Nanobody variants against Lacticaseibacillus paracasei acylphosphatase

The target is acylphosphatase (acyP) from Lacticaseibacillus paracasei.

Target sequence: MVKLAKQIVVRGRVQGVGFRWATKMIADNLDISGTIENRSDGSVFIQAAGEPLNLAKFVAKVKAGPNPYANVSTYEEQPLEDVPNFRGFQVTG

Starting nanobody, numbered sequentially along its chain: QVQLVESGGGVVQPGRSLRLSCAASGFTFSEYDMGWYRQAPGKQRELVASLSESGGITFYADSVKGRFTISRDNSKNTMYLQMNSLKPEDTAVYYCAKDMRYSYPGLGSDYWGQGTQVTVSS

Here is the predicted structure of the unmutated complex.
């Protein structure tokens, strides 16, 4: 069974609006592992790993805003080739 | 158990100021975004202001921008809302919320505390 991993940076109204915890709920429901943290430049950084279809659903929900108060204005991703051994999806910062 | 206690409301004349406080306990306050909501009679509850866990990133509803200032003191587990230049339209019960009280869509309602009443009238 093939799992994919990505690192993701989102910008917009993404800090101070409950983005990280809403995203964790989505990840847990889709069996996505990884991490999410606020960065000092105002962006949110995510590492996410899971089955390709579920990871695609996760990405779609993140791009759309994981809750009504968030607004994602830019979305960037890159493959994560050396996948850490994630235990669930964790809010790290 | 999570507790959020709002205080600082009152009856004031237009143009005056009030400072609301939200005392938090039962969770690690410094890890969560926080927000202030309000609900006027016959209207839906609306987000007034929110801020990140550090207090460095804020959001304000257009109706309060330039008049209200949200802040937090993580050493005291307390969030504040400084309300300047109050208008009759600001009359509402004000509530604080941990992590914006957002649930995954379809999970149901959030619980709200009693709030603190702000009444702006001449």

All structures and outcomes described here are computed from models of the binding interface rather than measured.

The first design carries p.Ile57Gln in the binder's CDR2 loop, and its predicted binding is equivalent to that of the starting nanobody, our baseline. Both the hydrophobic isoleucine and the polar glutamine rest against target Gln15. The binder shifts, so that its Tyr102 gains a hydrogen bond to target Tyr69 while its Asp33 loses one to the backbone of target Val17. Such gains and losses may cancel out, and the baseline stays.

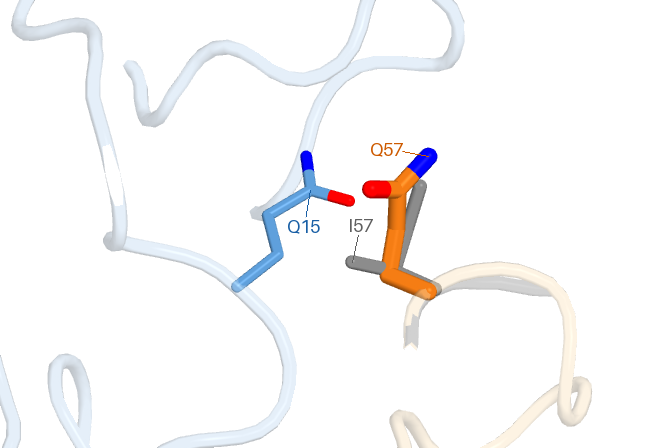
The p.Ile57Gln mutation beside target Gln15, with the old side chain in gray, the new one in orange and the target in blue. Dashes in these pictures mark polar contacts in a single prediction; only those that persist from model to model count as bonds in the text.

The design combining p.Ile57Tyr and p.Phe59Glu, both in CDR2, shows far poorer predicted binding. In the baseline, binder Ile57 lies against target Gln15 and binder Phe59 against target Arg13. The variant cannot be placed reliably on the target, so its contacts are unknown. Trading an aromatic ring for a charge may remove useful packing, but this pair cannot tell us which mutation is responsible. Neither is kept.

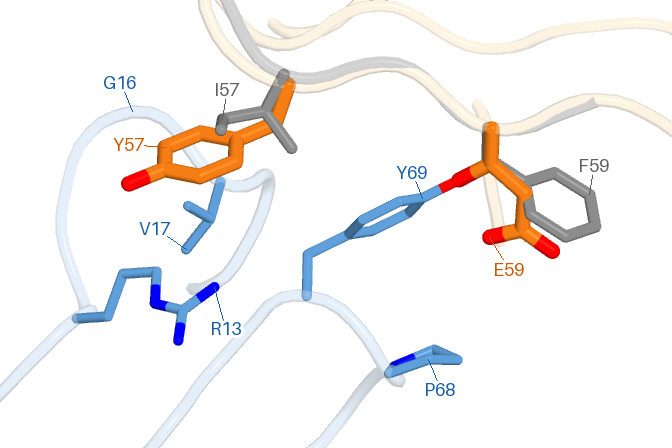
The p.Ile57Tyr and p.Phe59Glu mutations, with the old binder overlaid on the new pose, and target Arg13, Gly16, Val17, Pro68 and Tyr69.

Next comes p.Ile57His, which is predicted to bind about as well as the baseline. Histidine takes over the contact with target Gln15, and the binder again settles a little differently. Binder Phe59 meets target Tyr69 as binder Tyr37 leaves it, and binder Met100 meets target Trp21 as binder Tyr32 and Asp99 leave it. Quite different side chains can apparently cover Gln15 to similar effect. The baseline keeps Ile57.

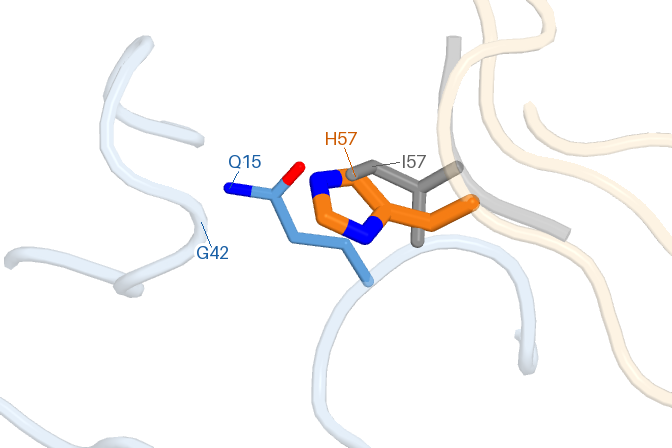
The p.Ile57His mutation with target Gln15 and Gly42.

With p.Glu53Asp and p.Ile57Tyr in CDR2, the binder is expected to bind more tightly. Binder Asp53 is one carbon shorter than the glutamate, yet it preserves the salt bridge to target Arg20 and the hydrogen bond to target Asn38. Binder Tyr57 still covers target Gln15 and also reaches target Gly42, lying against it and hydrogen bonding to its backbone. Elsewhere, binder Ser52 meets Gln15, while binder Tyr37 and Met100 lose touch with target Tyr69.

A ring tipped with a hydroxyl plausibly suits this spot, since glycine leaves its backbone accessible. The shorter acid may matter too, so the credit belongs to the pair. This design becomes the baseline.

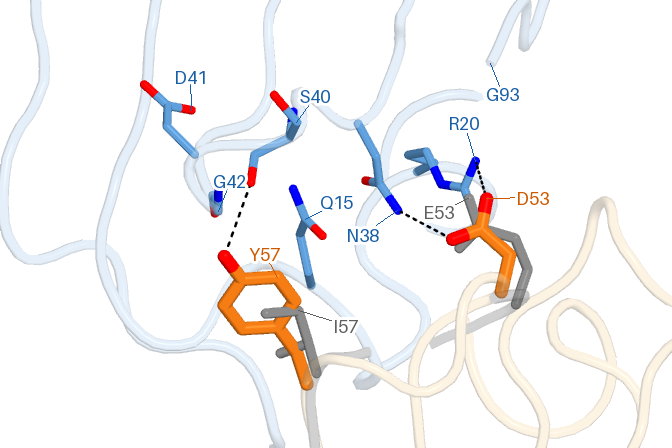
The p.Glu53Asp and p.Ile57Tyr mutations among target residues including Gln15, Arg20, Asn38 and Gly42.

Against this new baseline, p.Asp53Glu in CDR2 with p.Asp99Glu in CDR3 is computed to be far worse. Binder Asp53 pairs with target Arg20 and Asn38 before the change, and binder Asp99 rests on target Trp21. Afterward, no dependable binding arrangement emerges. Both mutations preserve charge and add one carbon, which suggests that reach matters at one or both sites. Both aspartates stay.

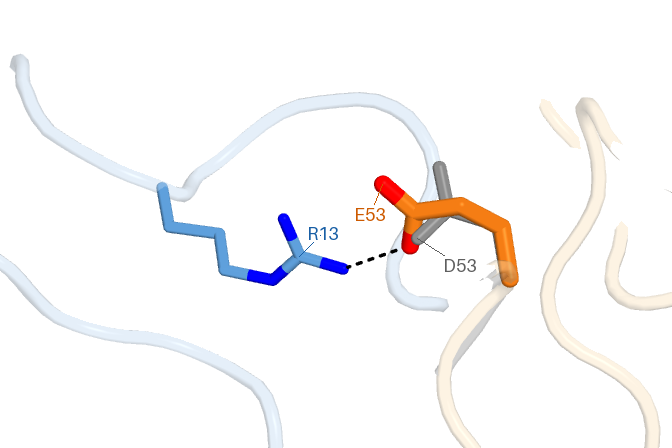
The p.Asp53Glu mutation and target Arg13, with the old binder overlaid on the new pose.

The design with p.Asp53Glu and p.Tyr57Leu shows much poorer modelled binding, and its position on the target is uncertain. A leucine side chain cannot make the hydrogen bond that binder Tyr57 offers target Gly42. That is only a partial explanation: the starting nanobody also lacks this bond and finds a pose, although it differs from this variant only in having isoleucine at position 57. The baseline is unchanged.

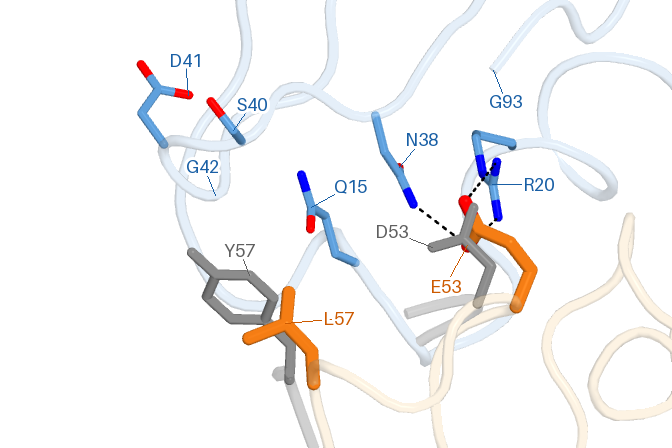
The p.Asp53Glu and p.Tyr57Leu mutations among target residues including Gln15, Arg20, Asn38 and Gly42.

Now take p.Leu51Asn in CDR2 together with p.Met100Phe and p.Ser103Tyr in CDR3: this design is predicted to bind far worse. In the baseline, binder Leu51 only grazes target Gly16, binder Met100 only grazes target Trp21, and binder Ser103 has no consistent partner. The variant yields no trustworthy pose, so contacts do not explain the loss. Two added rings might crowd CDR3, or the polar asparagine might unsettle CDR2. All three mutations are dropped.

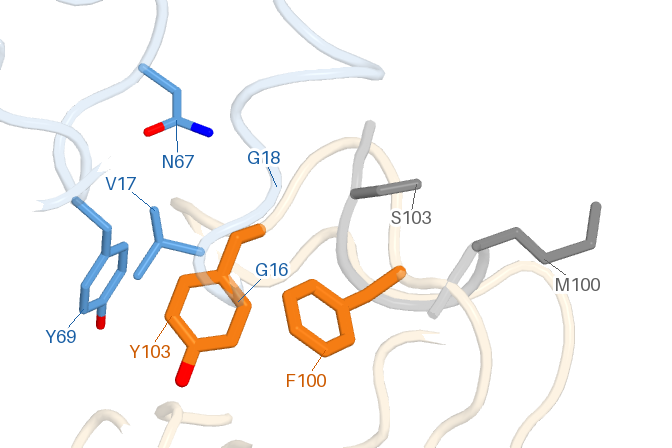
The p.Met100Phe and p.Ser103Tyr mutations, with the old binder overlaid on the new pose, and target Gly16, Val17, Gly18, Asn67 and Tyr69.

With p.Met100Leu, p.Arg101Leu and p.Tyr104Glu, all in CDR3, tighter binding is expected. Where binder Met100 merely brushes target Trp21, Leu100 sits against target Val17, a natural match of branched hydrophobic side chains. Binder position 101 has no lasting target contact before or after, and binder position 104 gives up its packing against target Met25. The Val17 contact is a plausible source of the gain, but no design separates the three mutations. All are carried into the new baseline.

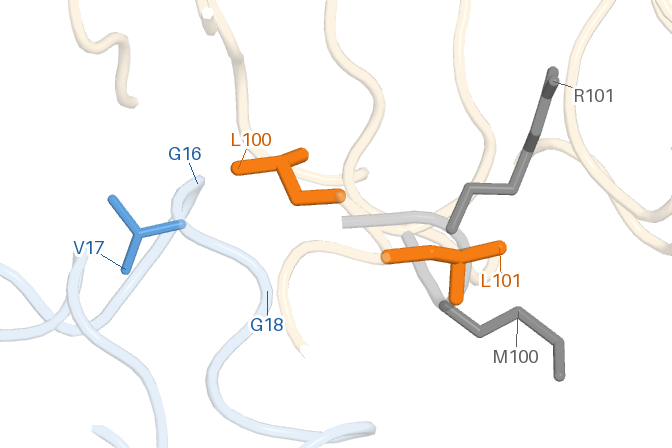
The p.Met100Leu and p.Arg101Leu mutations, with the old binder overlaid on the new pose, and target Gly16, Val17 and Gly18.

Compared with that baseline, p.Leu107Asn in CDR3 is predicted to be equivalent. Binder Leu107 touches target Met25 in the starting complex, but here neither it nor the asparagine holds a steady contact, which may be why a polar replacement costs so little. Elsewhere, binder Tyr102 meets target Ala22, and target Trp21 gains packing from binder Ser103 and a hydrogen bond from the backbone of binder Glu31. These additions bring no clear benefit, and the mutation is not kept.

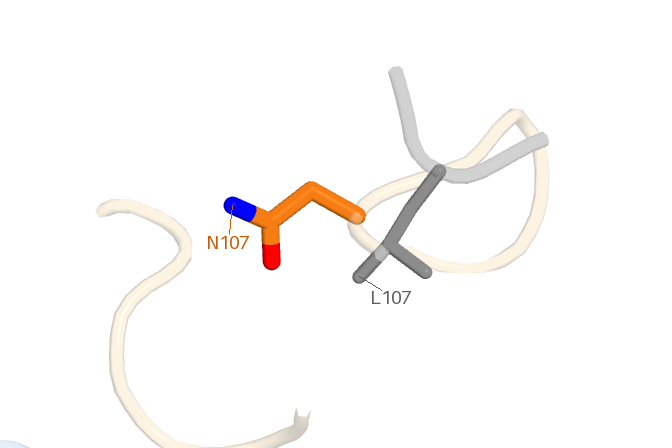
The p.Leu107Asn mutation, with no target residue near enough to be drawn.

The p.Asp33Leu design, altered in CDR1, shows far poorer predicted binding. Binder Asp33 nestles against target Gly16 and Gly18, hydrogen bonds to the backbone of target Gly16, Val17 and Gly18, and forms a salt bridge with target Arg20. Backbone amides next to an arginine make a favorable home for a small negative group. Leucine is similar in size, but its side chain offers neither charge nor hydrogen bonds, which probably explains why no reliable pose is found. Asp33 stays.

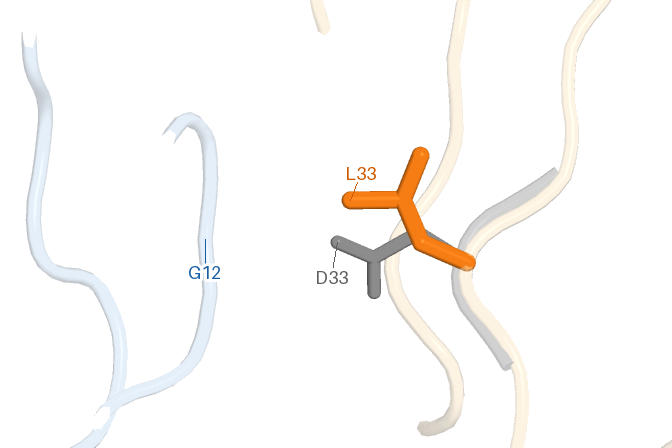
The p.Asp33Leu mutation and target Gly12, with the old binder overlaid on the new pose.

As for p.Leu107Ile in CDR3, the prediction is slightly better binding. The baseline leucine has no stable partner, whereas binder Ile107 leans on Met25 in the target's helix. Isoleucine branches closer to the backbone, which may present its hydrophobic surface to the methionine at a more useful angle. The gain is small, but this design becomes the baseline.

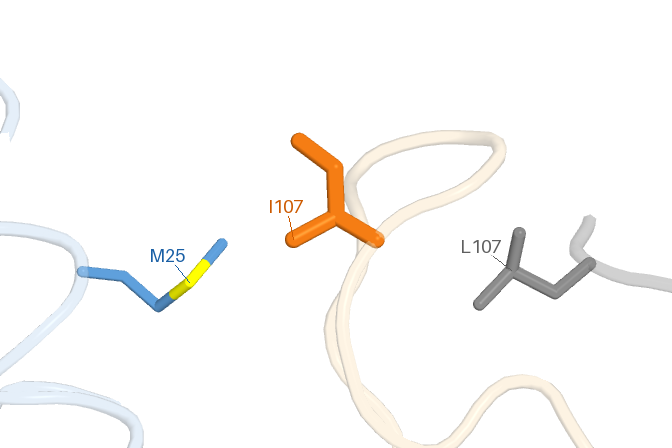
The p.Leu107Ile mutation and target Met25, with the old binder overlaid on the new pose.

With p.Phe59Glu in CDR2, the binder is expected to bind less tightly. Binder Glu59 still lies against target Arg13 and even adds a salt bridge to it. Binder Glu31 and Ser103 also gain contacts with target Trp21, as does binder Tyr102 with target Tyr69. More contacts therefore need not mean a better design. A flat ring may suit this arginine more than an acid does, since a charged group must shed water to form a salt bridge. Phe59 is retained.

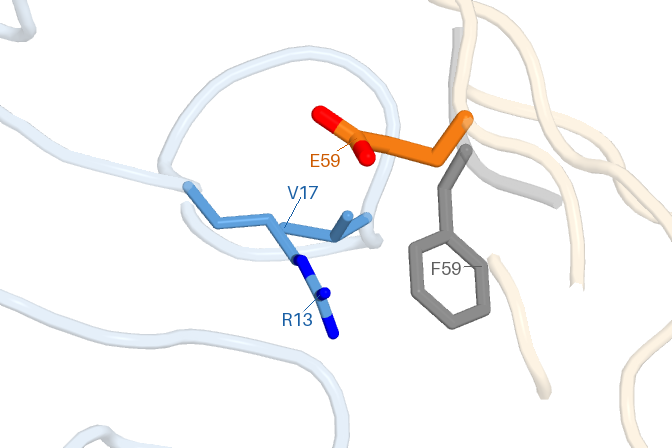
The p.Phe59Glu mutation with target Arg13 and Val17.

Relative to the baseline, p.Asp33His in CDR1 is computed to be far worse, with no convincing placement on the target. Histidine can form hydrogen bonds, but it is bulkier than aspartate and lacks the negative charge. Together with the leucine result, this suggests that target Arg20 and the backbone from Gly16 to Gly18 call for a compact acid, and that polarity alone is insufficient. The baseline keeps Asp33.

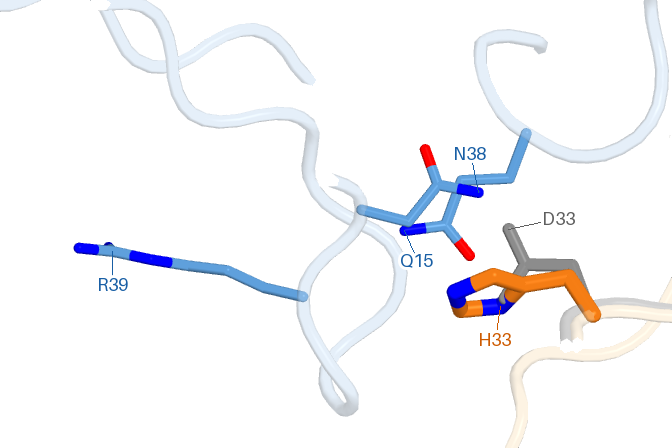
The p.Asp33His mutation, with the old binder overlaid on the new pose, and target Gln15, Asn38 and Arg39.

The design pairing p.Phe59Val in CDR2 with p.Leu100Glu in CDR3 shows much weaker predicted binding. In the baseline, binder Phe59 covers target Arg13, and binder Leu100 touches target Val17 and Tyr69. The variant's pose is too uncertain to read contacts from. Valine offers less surface than the ring, and glutamate would bring a charge to a hydrophobic patch, so either or both could be responsible. Neither is kept.

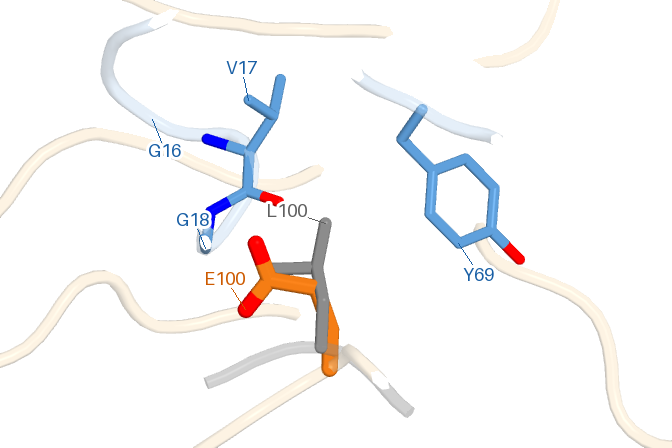
The p.Leu100Glu mutation with target Gly16, Val17, Gly18 and Tyr69.

The best design overall carries p.Glu53Asp, p.Ile57Tyr, p.Met100Leu, p.Arg101Leu, p.Tyr104Glu and p.Leu107Ile. It is predicted to bind far better than the starting nanobody, and its interface is modelled with moderate confidence.

Final sequence: QVQLVESGGGVVQPGRSLRLSCAASGFTFSEYDMGWYRQAPGKQRELVASLSDSGGYTFYADSVKGRFTISRDNSKNTMYLQMNSLKPEDTAVYYCAKDLLYSEPGIGSDYWGQGTQVTVSS

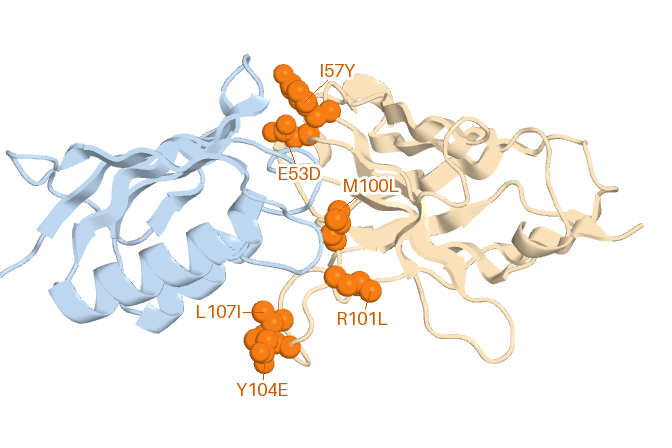
The whole final complex, with the target in pale blue, the binder in pale orange and the side chains that differ from the start as orange spheres.

The predictions favor a binder that grips the target's Gly16 to Gly18 loop and Arg20 through small polar side chains. Binder Asp33 engages both, while binder Ser50 hydrogen bonds to the Gly16 backbone and binder Asp53 also pairs with Arg20. Aromatic residues are favored nearby in CDR2. Binder Tyr57, which helps in combination with Asp53, covers target Gln15 and in the final model hydrogen bonds to the backbone of target Ser40 and Gly42. Binder Phe59 lies against target Arg13.

Around this center, the models favor mostly hydrophobic packing. Binder Leu100 meets target Val17 and shares target Tyr69 with binder Leu47. Along the target's helix, binder Tyr32 and Asp99 rest on Trp21, binder Tyr102 covers Ala22 and Met25, and binder Ile107 gives a slight edge at Met25.

The predictions argue against replacing binder Asp33 with a hydrophobic or bulkier neutral residue, and against trading the Phe59 ring for a salt bridge. Longer acids at binder positions 53 and 99, leucine at 57, and phenylalanine or glutamate at 100 also deserve caution, although each fares poorly only as part of a combination and is never tried alone.